# Mutating a nanobody against ribosomal protein uS10c

The starting design is a nanobody whose three binding loops sit across a strand, a helix and a connecting loop of its target, small ribosomal subunit protein uS10c.

Starting nanobody: QVQLVESGGGLVQAGDSLRLSCAASGRAFLLLVRAWFRQAPGKEREFVAAIQMMRNSTYYADSVRGRFTISKDNAKNTVNLRMNSLKSEDTAIYYCAATTRISPYMARAEDFYDYWGQGTQVTVSS

Target: MENINKNKIRIKLKTYNYKLLKISCDSIITAAKITNTKIIGPIPIPTRRKIYCVLRSPHVDKDSREHFEIKIHTKLIDIHKPSAKTIDALMKLNIPAGVEVEVKL

Predicted structure:
């Protein structure tokens, strides 16, 4: 049985820093384009927002609680029919610290 | 599927050097972090070293700092651990481990790694 879906690599990038996300996406896209590989993306994923309420002291009024918003930026890049040169180029990238990378099929 | 096979273990004398290799097969191009762990008799498995693909970063346990070097060979799809100045306390079964994720925080944790080899014995005699 031929694994047609396995000729696609989906790279998920997550970070709290949108600037690092852009740099990382550009690096991956450039590596794939140089090796003549078809790319779909970056596919925008809605930014996850997590809001935290923190009490500073047991004696602090609840109406004066601090609210922290954490934004998790996510983008997907699909690479179709990657060559051995494409894989080698991707593995030699230098993705900034603070960016999570996960590869899925 | 991903399979990891360790090789290069054996019996050596204290002060000697040894090189372990971990060959990956299957969809091994998906392995973004590769690591070595070891387990001495009667002890819990401990982290030795890790290398992150796509980030060119290496990490070492304090007990092996300066003596062991982790490296990669993309052409052969292998990760190597060069062990210099071996001591009797380095005697253990060495395991290769890998994952398809890169996280800034998790490289030392066993739970971070999804794929494990069967291990290779390293014995250091005095």
């Amino acid at each position: 049985m031929e694994n047609i879906n396995k000729n696609k690599i989906r790279i998920k990038l997550k970070t709290y820093n949108y600037k690092l996300l852009k740099i990382s996406c550009d690096s991956i896209i450039t590596a794939a384009k140089i090796t003549n590989t078809k790319i779909i993306g970056p596919i925008p994923i809605p930014t996850r927002r997590k809001i935290y309420c923190v009490l500073r002291s047991p004696h602090v009024d609840k109406d004066s609680r601090e609210h922290f918003e954490i934004k998790i930026h996510t983008k997907l890049i699909d690479i179709h029919k990657p060559s051995a040169k494409t894989i080698d180029a991707l593995m030699k990238l230098n993705i900034p610290a603070g960016v999570e990378v996960e590869v899925k099929l | 599927q991903v399979q990891l096979v360790e090789s290069g273990g054996g019996l050596v004398q204290a002060g000697d050097s040894l090189r372990l290799s971990c060959a990956a097969s299957g969809r091994a191009f998906l392995l973004l972090v590769r690591a070595w762990f070891r387990q001495a008799p009667g002890k819990e498995r401990e982290f030795v070293a890790a290398i992150q693909m796509m980030r060119n970063s290496t990490y070492y346990a304090d007990s092996v700092r300066g003596r062991f070097t982790i490296s990669k060979d993309n052409a052969k799809n292998t990760v190597n651990l060069r062990m210099n100045s071996l001591k009797s306390e380095d005697t253990a079964i060495y395991y290769c481990a890998a994952t398809t994720r890169i996280s800034p925080y998790m490289a030392r944790a066993e739970d971070f790694y999804d794929y494990w080899g069967q291990g290779t014995q390293v014995t250091v005699s005095s």

However plausible, the structures and binding effects described here are computed, not measured. Numbering is sequential along each chain and follows no antibody scheme.

The nanobody's CDR1 lays Phe29, Leu30 and Leu32 on a hydrophobic patch formed by target Ile9, Ile87, Met91, Val103 and Leu105. In CDR2, Met54 and Arg55 hydrogen-bond to the target backbone between Met91 and Val99. In CDR3, Thr100 and Ile102 pair backbone to backbone with target strand residues Val103 and Val101. This design is the first lead, and all mutations are in the nanobody.

## Trial 1: Phe29Met

Is it true that Phe29Met leaves binding unaffected?

Result: Yes, predicted binding is essentially unaffected, and the lead stands. Phenylalanine rests on target Ile9 and Ile87, while methionine keeps only Ile87. Binder Leu30 picks up the Ile9 contact, which may compensate.

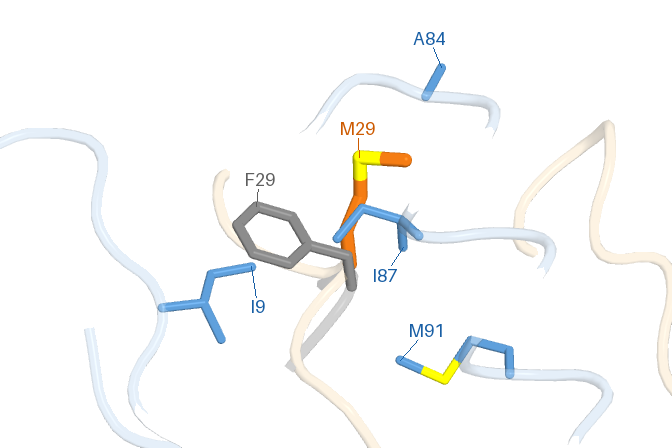
Phe29Met near target Ile9, Ile87 and Met91, with the old side chain gray, the new one orange and target residues blue. Dashes in these pictures mark polar contacts in a single prediction; the description keeps to bonds found in a majority of the models.

## Trial 2: Arg27Ser, Leu30Lys, Arg55His and Ser103Tyr

Do these four mutations loosen the nanobody's hold?

Result: Yes, the predicted hold weakens, and the set is dropped. The variant cannot be placed reliably, so its contacts are unknown. Plausibly, histidine cannot reproduce Arg55's hydrogen bonds to the target loop, or lysine suits the hydrophobic patch poorly, but no single mutation can be blamed.

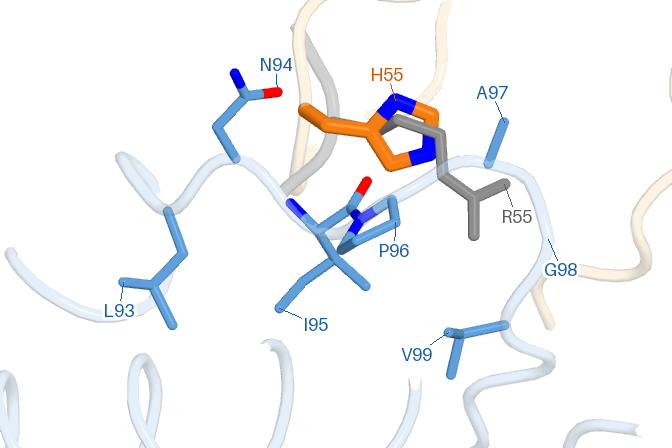
Arg55His beside the target loop from Leu93 to Val99.

## Trial 3: Arg27Gly

What is the net effect of Arg27Gly on binding?

Result: Essentially none is predicted, so Arg27 stays. Glycine gives up arginine's contact with target Leu105, but binder Phe29 takes it over, suggesting that the arginine is dispensable.

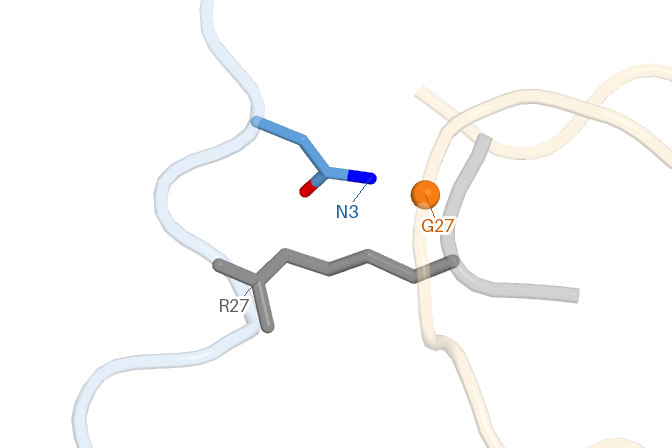
Arg27Gly near target Asn3, with the old binder laid onto the new pose.

## Trial 4: Ile102Phe

What is the binding consequence of Ile102Phe?

Result: Predicted binding is reduced, and isoleucine stays. It both hydrogen-bonds to target Val101 and rests against it. The variant has no dependable modelled position, so it is only a guess that the larger ring disturbs the strand pairing.

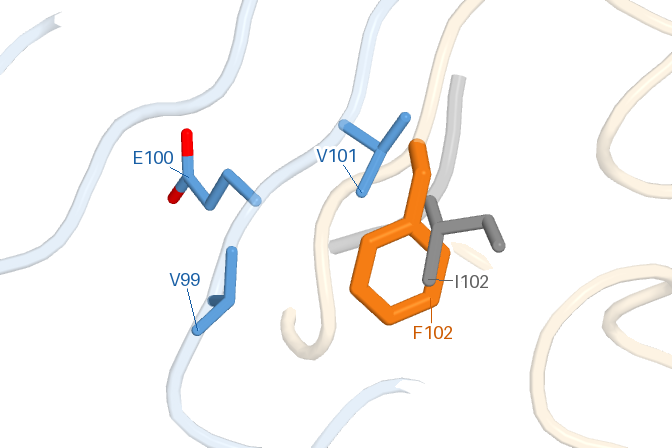
Ile102Phe beside target Val99, Glu100 and Val101.

## Trial 5: Arg27Leu, Met53Phe, Met54Ile and Thr100Tyr

If these are the only differences from the current lead, does binding remain the same?

Result: Yes, it is predicted to stay about the same, and none is adopted. Tyr100 adds packing against target Val103 and Leu105. Meanwhile, position 54 loses its backbone hydrogen bond to target Met91, and binder Arg55 loses bonds to target Leu93 and Ile95. Phe53 keeps the contact with target Met91, and Leu27 only grazes the target. Gains and losses may cancel.

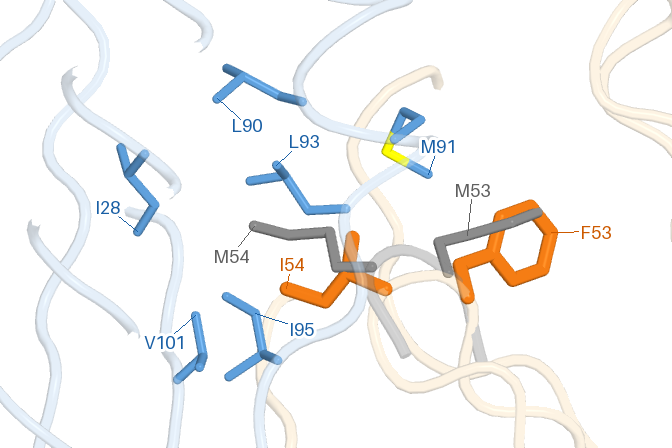
Met54Ile and Met53Phe near target Leu90, Met91, Ile95 and Val101.

## Trial 6: Asn56Gln

Is it true that Asn56Gln makes no difference to binding?

Result: No, predicted binding rises, and this variant becomes the current lead. In CDR2, asparagine merely brushes target Asn94. Glutamine hydrogen-bonds to the backbone of target Met91 and Leu93 and lies against Lys92. Its extra methylene probably brings the amide within reach of the end of the target helix.

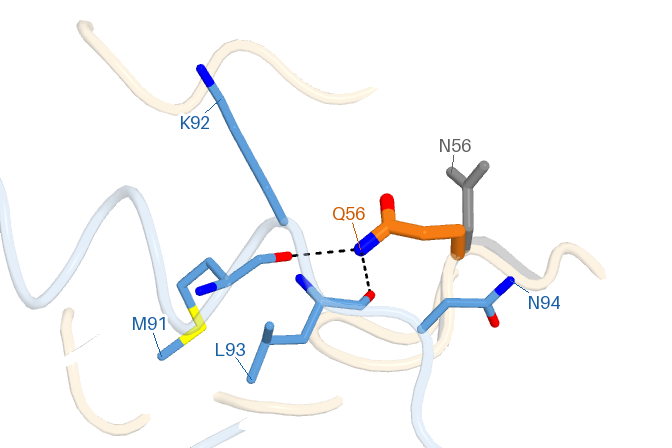
Asn56Gln beside target Met91, Lys92, Leu93 and Asn94.

## Trial 7: Phe29Ser

Does Phe29Ser reduce how well the nanobody holds on?

Result: No, the modelled hold is about the same, and the lead is unchanged. Serine only skims target Ile87, where the ring packed, and binder Ile102 loses its packing on target Val101. The ring apparently contributes little.

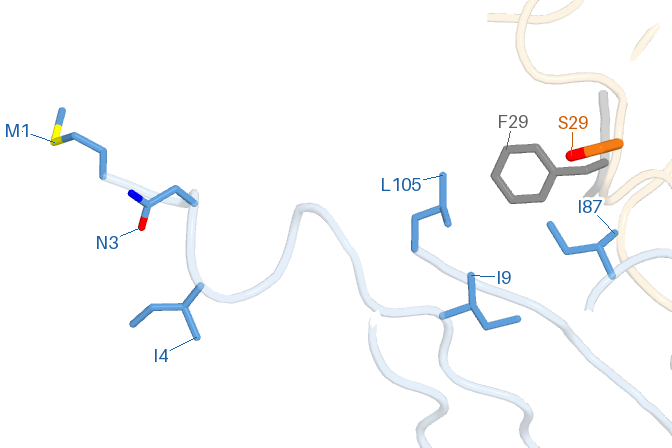
Phe29Ser with target Ile9, Ile87 and Leu105.

## Trial 8: Thr100Tyr

What is the net effect of giving the current lead Thr100Tyr alone?

Result: A net gain in binding is predicted, and Tyr100 is carried forward. The backbone hydrogen bond to target Val103 survives, while the ring adds packing against target Val103 and Leu105. Binder Leu30 shifts from target Leu105 toward Ile9, Ile87 and Met91. Fuller coverage of this hydrophobic patch likely outweighs the contacts lost at binder Leu32 and Met54.

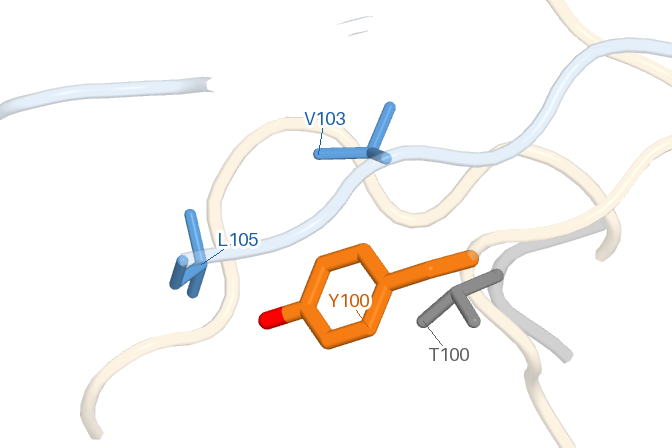
Thr100Tyr beside target Val103 and Leu105.

## Trial 9: Leu30Lys, Leu32Ile, Tyr100Ser and Arg101Asn

What do these four mutations together mean for binding?

Result: Computed binding is reduced, and the set is discarded. Ser100 keeps the backbone bond but loses the ring's packing. Lys30 reaches target Val103 and Leu105 but leaves Ile9, Ile87, Leu90 and Met91. Binder Ile32 and Asn101 retain their predecessors' contacts, so positions 30 and 100 are the likelier causes, though neither is isolated.

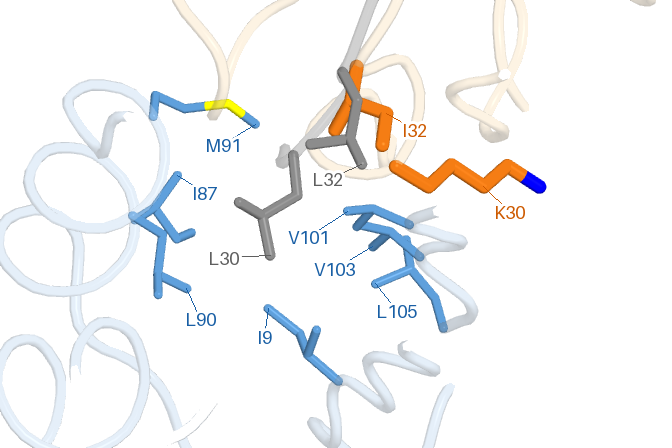
Leu30Lys and Leu32Ile among target Ile9, Ile87, Met91, Val101 and Val103.

## Trial 10: Tyr100Phe

If Tyr100Phe is the only difference, does binding remain the same?

Result: Yes, it is expected to remain about the same, and tyrosine stays. Phenylalanine keeps the backbone bond to target Val103 and the packing on Leu105, though not the packing on Val103. The ring seems to matter more than the hydroxyl.

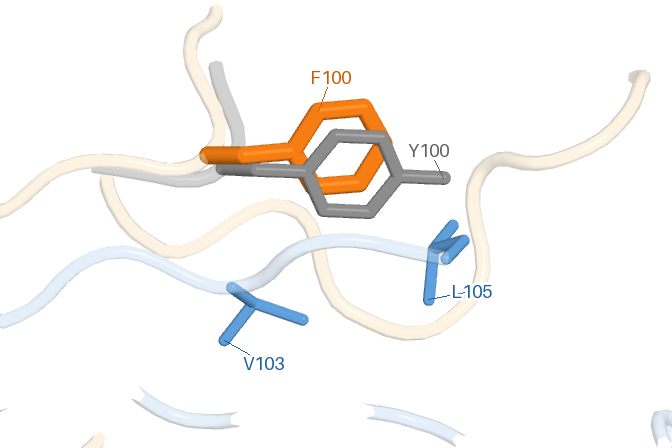
Tyr100Phe beside target Val103 and Leu105.

## Trial 11: Met54Ile

Is it true that Met54Ile alone leaves binding unaffected?

Result: No, predicted binding drops sharply, and methionine stays. Isoleucine rests on target Met91 and Ile95 instead of Leu90 and loses the backbone bond to Met91. Binder Gln56 also loses its hydrogen bonds and packing, although Arg55 gains contacts.

A side chain branched near the backbone may shift CDR2 and pull Gln56 away. That could explain why trial 5 tolerates the same mutation: there is no Gln56 to disturb, and the newly added Tyr100 may offset the cost.

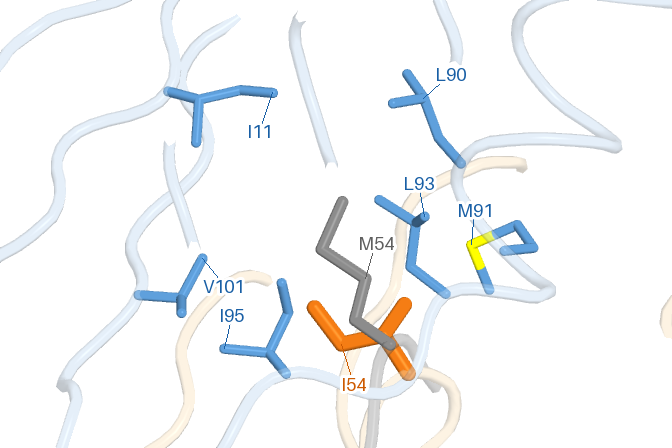
Met54Ile among target Leu90, Met91, Leu93 and Ile95.

## Trial 12: Met53Tyr

Does Met53Tyr weaken the hold on the target?

Result: No, the predicted hold hardly changes, and the lead stands. Both side chains lie against target Met91, and the ring finds no new partner.

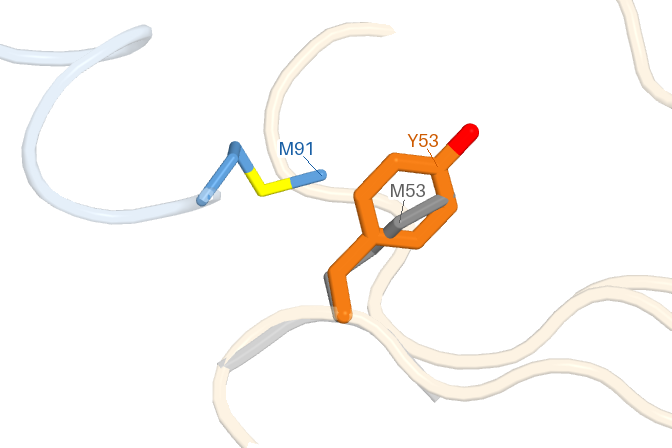
Met53Tyr beside target Met91.

## Trial 13: Pro104Ser

What is the net effect of Pro104Ser in CDR3?

Result: No appreciable effect is predicted, and the mutation is not adopted. Proline's packing on target Gly98 and Glu100 gives way to a hydrogen bond with the Gly98 backbone, while binder Ile102 gains packing on target Val101. The trade appears even.

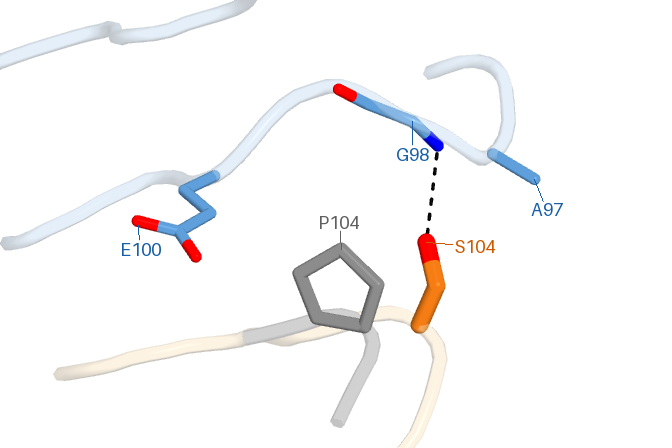
Pro104Ser near target Ala97, Gly98 and Glu100.

## Trial 14: Leu30Ile

What is the consequence of Leu30Ile for binding?

Result: Modelled binding is essentially unaltered, so leucine stays. Isoleucine keeps target Val103 but loses Ile9, Ile87, Leu90 and Met91. CDR2 picks up contacts with target Ile95, yet the contacts do not readily explain why the loss costs so little.

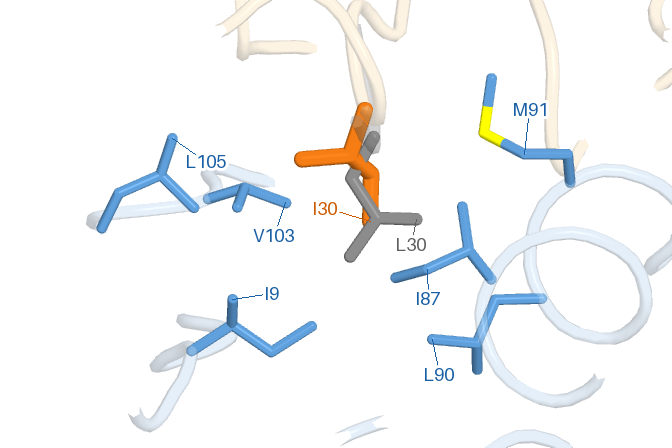
Leu30Ile among target Ile9, Ile87, Leu90, Met91 and Val103.

## Trial 15: Phe29Trp

With Phe29Trp as the only change, does binding remain the same?

Result: Yes, the prediction is about the same, and the lead holds. Phenylalanine here contacts target Ile9, Ile87 and Leu105, whereas tryptophan only grazes Ile87 and Met91. With methionine and serine also tolerated, position 29 looks permissive.

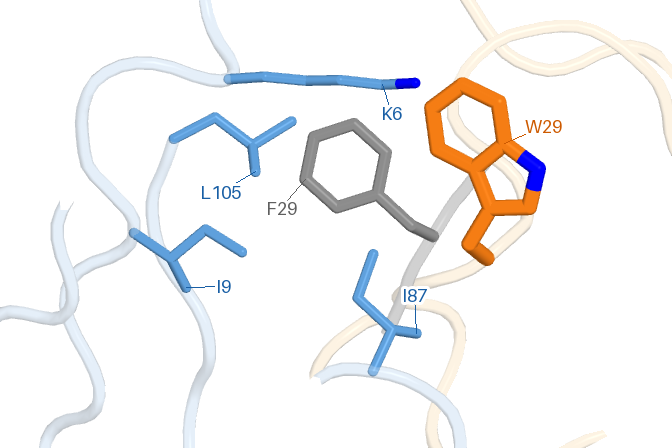
Phe29Trp near target Lys6, Ile9, Ile87 and Leu105.

## Trial 16: Ile102Leu

Is it true that Ile102Leu leaves binding as it is?

Result: No, predicted binding rises, and Leu102 joins the current lead. Leucine keeps the backbone bond to target Val101 and adds packing there that isoleucine lacks in the preceding lead. Binder Arg55 also gains a bond to the backbone of target Ile95. Branching farther from the backbone may improve the fit without phenylalanine's bulk.

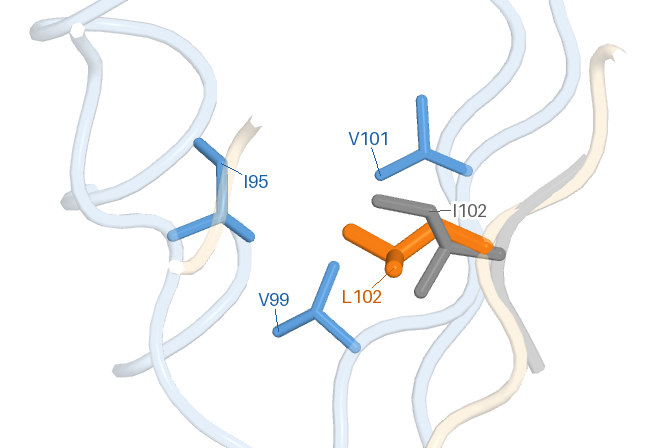
Ile102Leu beside target Ile95, Val99 and Val101.

## Trial 17: Phe29Ser, Val33Thr, Met53Ser and Pro104Ser

Do these four mutations reduce the nanobody's hold?

Result: No, the predicted hold becomes firmer, and all four are kept. Ser104 trades proline's packing for a hydrogen bond to the backbone of target Ala97, and binder Ser103 gains one to target Glu100. Ser53 still touches target Met91, which gains contacts from binder Leu32 and Met54 while losing Leu30. Ser29 remains peripheral, and Thr33 makes no lasting contact.

The new CDR3 hydrogen bonds may help, but no mutation can take sole credit. Phe29Ser and Pro104Ser are each about neutral alone in earlier leads.

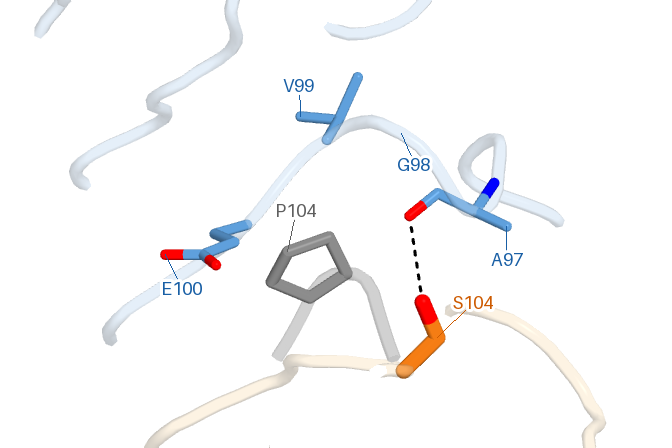
Pro104Ser beside target Ala97, Gly98, Val99 and Glu100.

## The final design

The best design comes from trial 17 and is predicted to bind far better than the start. It carries Phe29Ser, Val33Thr, Met53Ser, Asn56Gln, Thr100Tyr, Ile102Leu and Pro104Ser, and its interface is modelled with confidence.

Final nanobody: QVQLVESGGGLVQAGDSLRLSCAASGRASLLLTRAWFRQAPGKEREFVAAIQSMRQSTYYADSVRGRFTISKDNAKNTVNLRMNSLKSEDTAIYYCAATYRLSSYMARAEDFYDYWGQGTQVTVSS

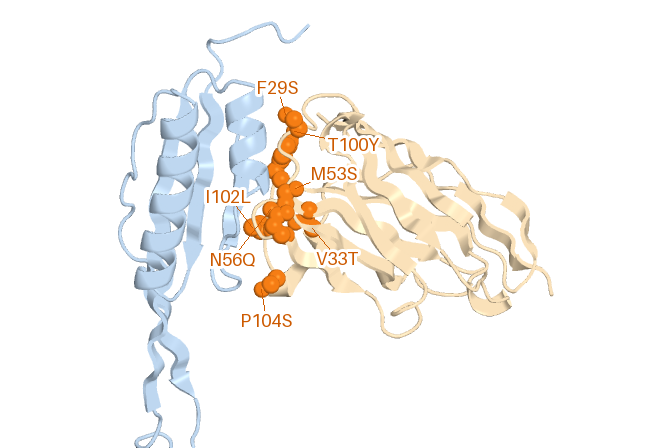
The final complex, with the target pale blue, the nanobody pale orange and side chains that differ from the start as orange spheres.

## What this target wants from a binder

Along the target strand, the predictions favor backbone pairing through binder positions 100 and 102, with an aromatic ring at 100 and leucine at 102. Serines at 103 and 104 supply nearby hydrogen bonds. At the target's helix end and loop, they favor binder Met54 for packing, with Arg55 and Gln56 as long polar side chains that reach the target backbone. Binder positions 30 and 32 cover the hydrophobic patch with aliphatic side chains, while 27, 29 and 53 tolerate variety.

The predictions argue against phenylalanine at 102 and, especially alongside Gln56, isoleucine at 54. Lysine at 30, histidine at 55 and serine at 100 also deserve caution, although each is tested only together with other mutations.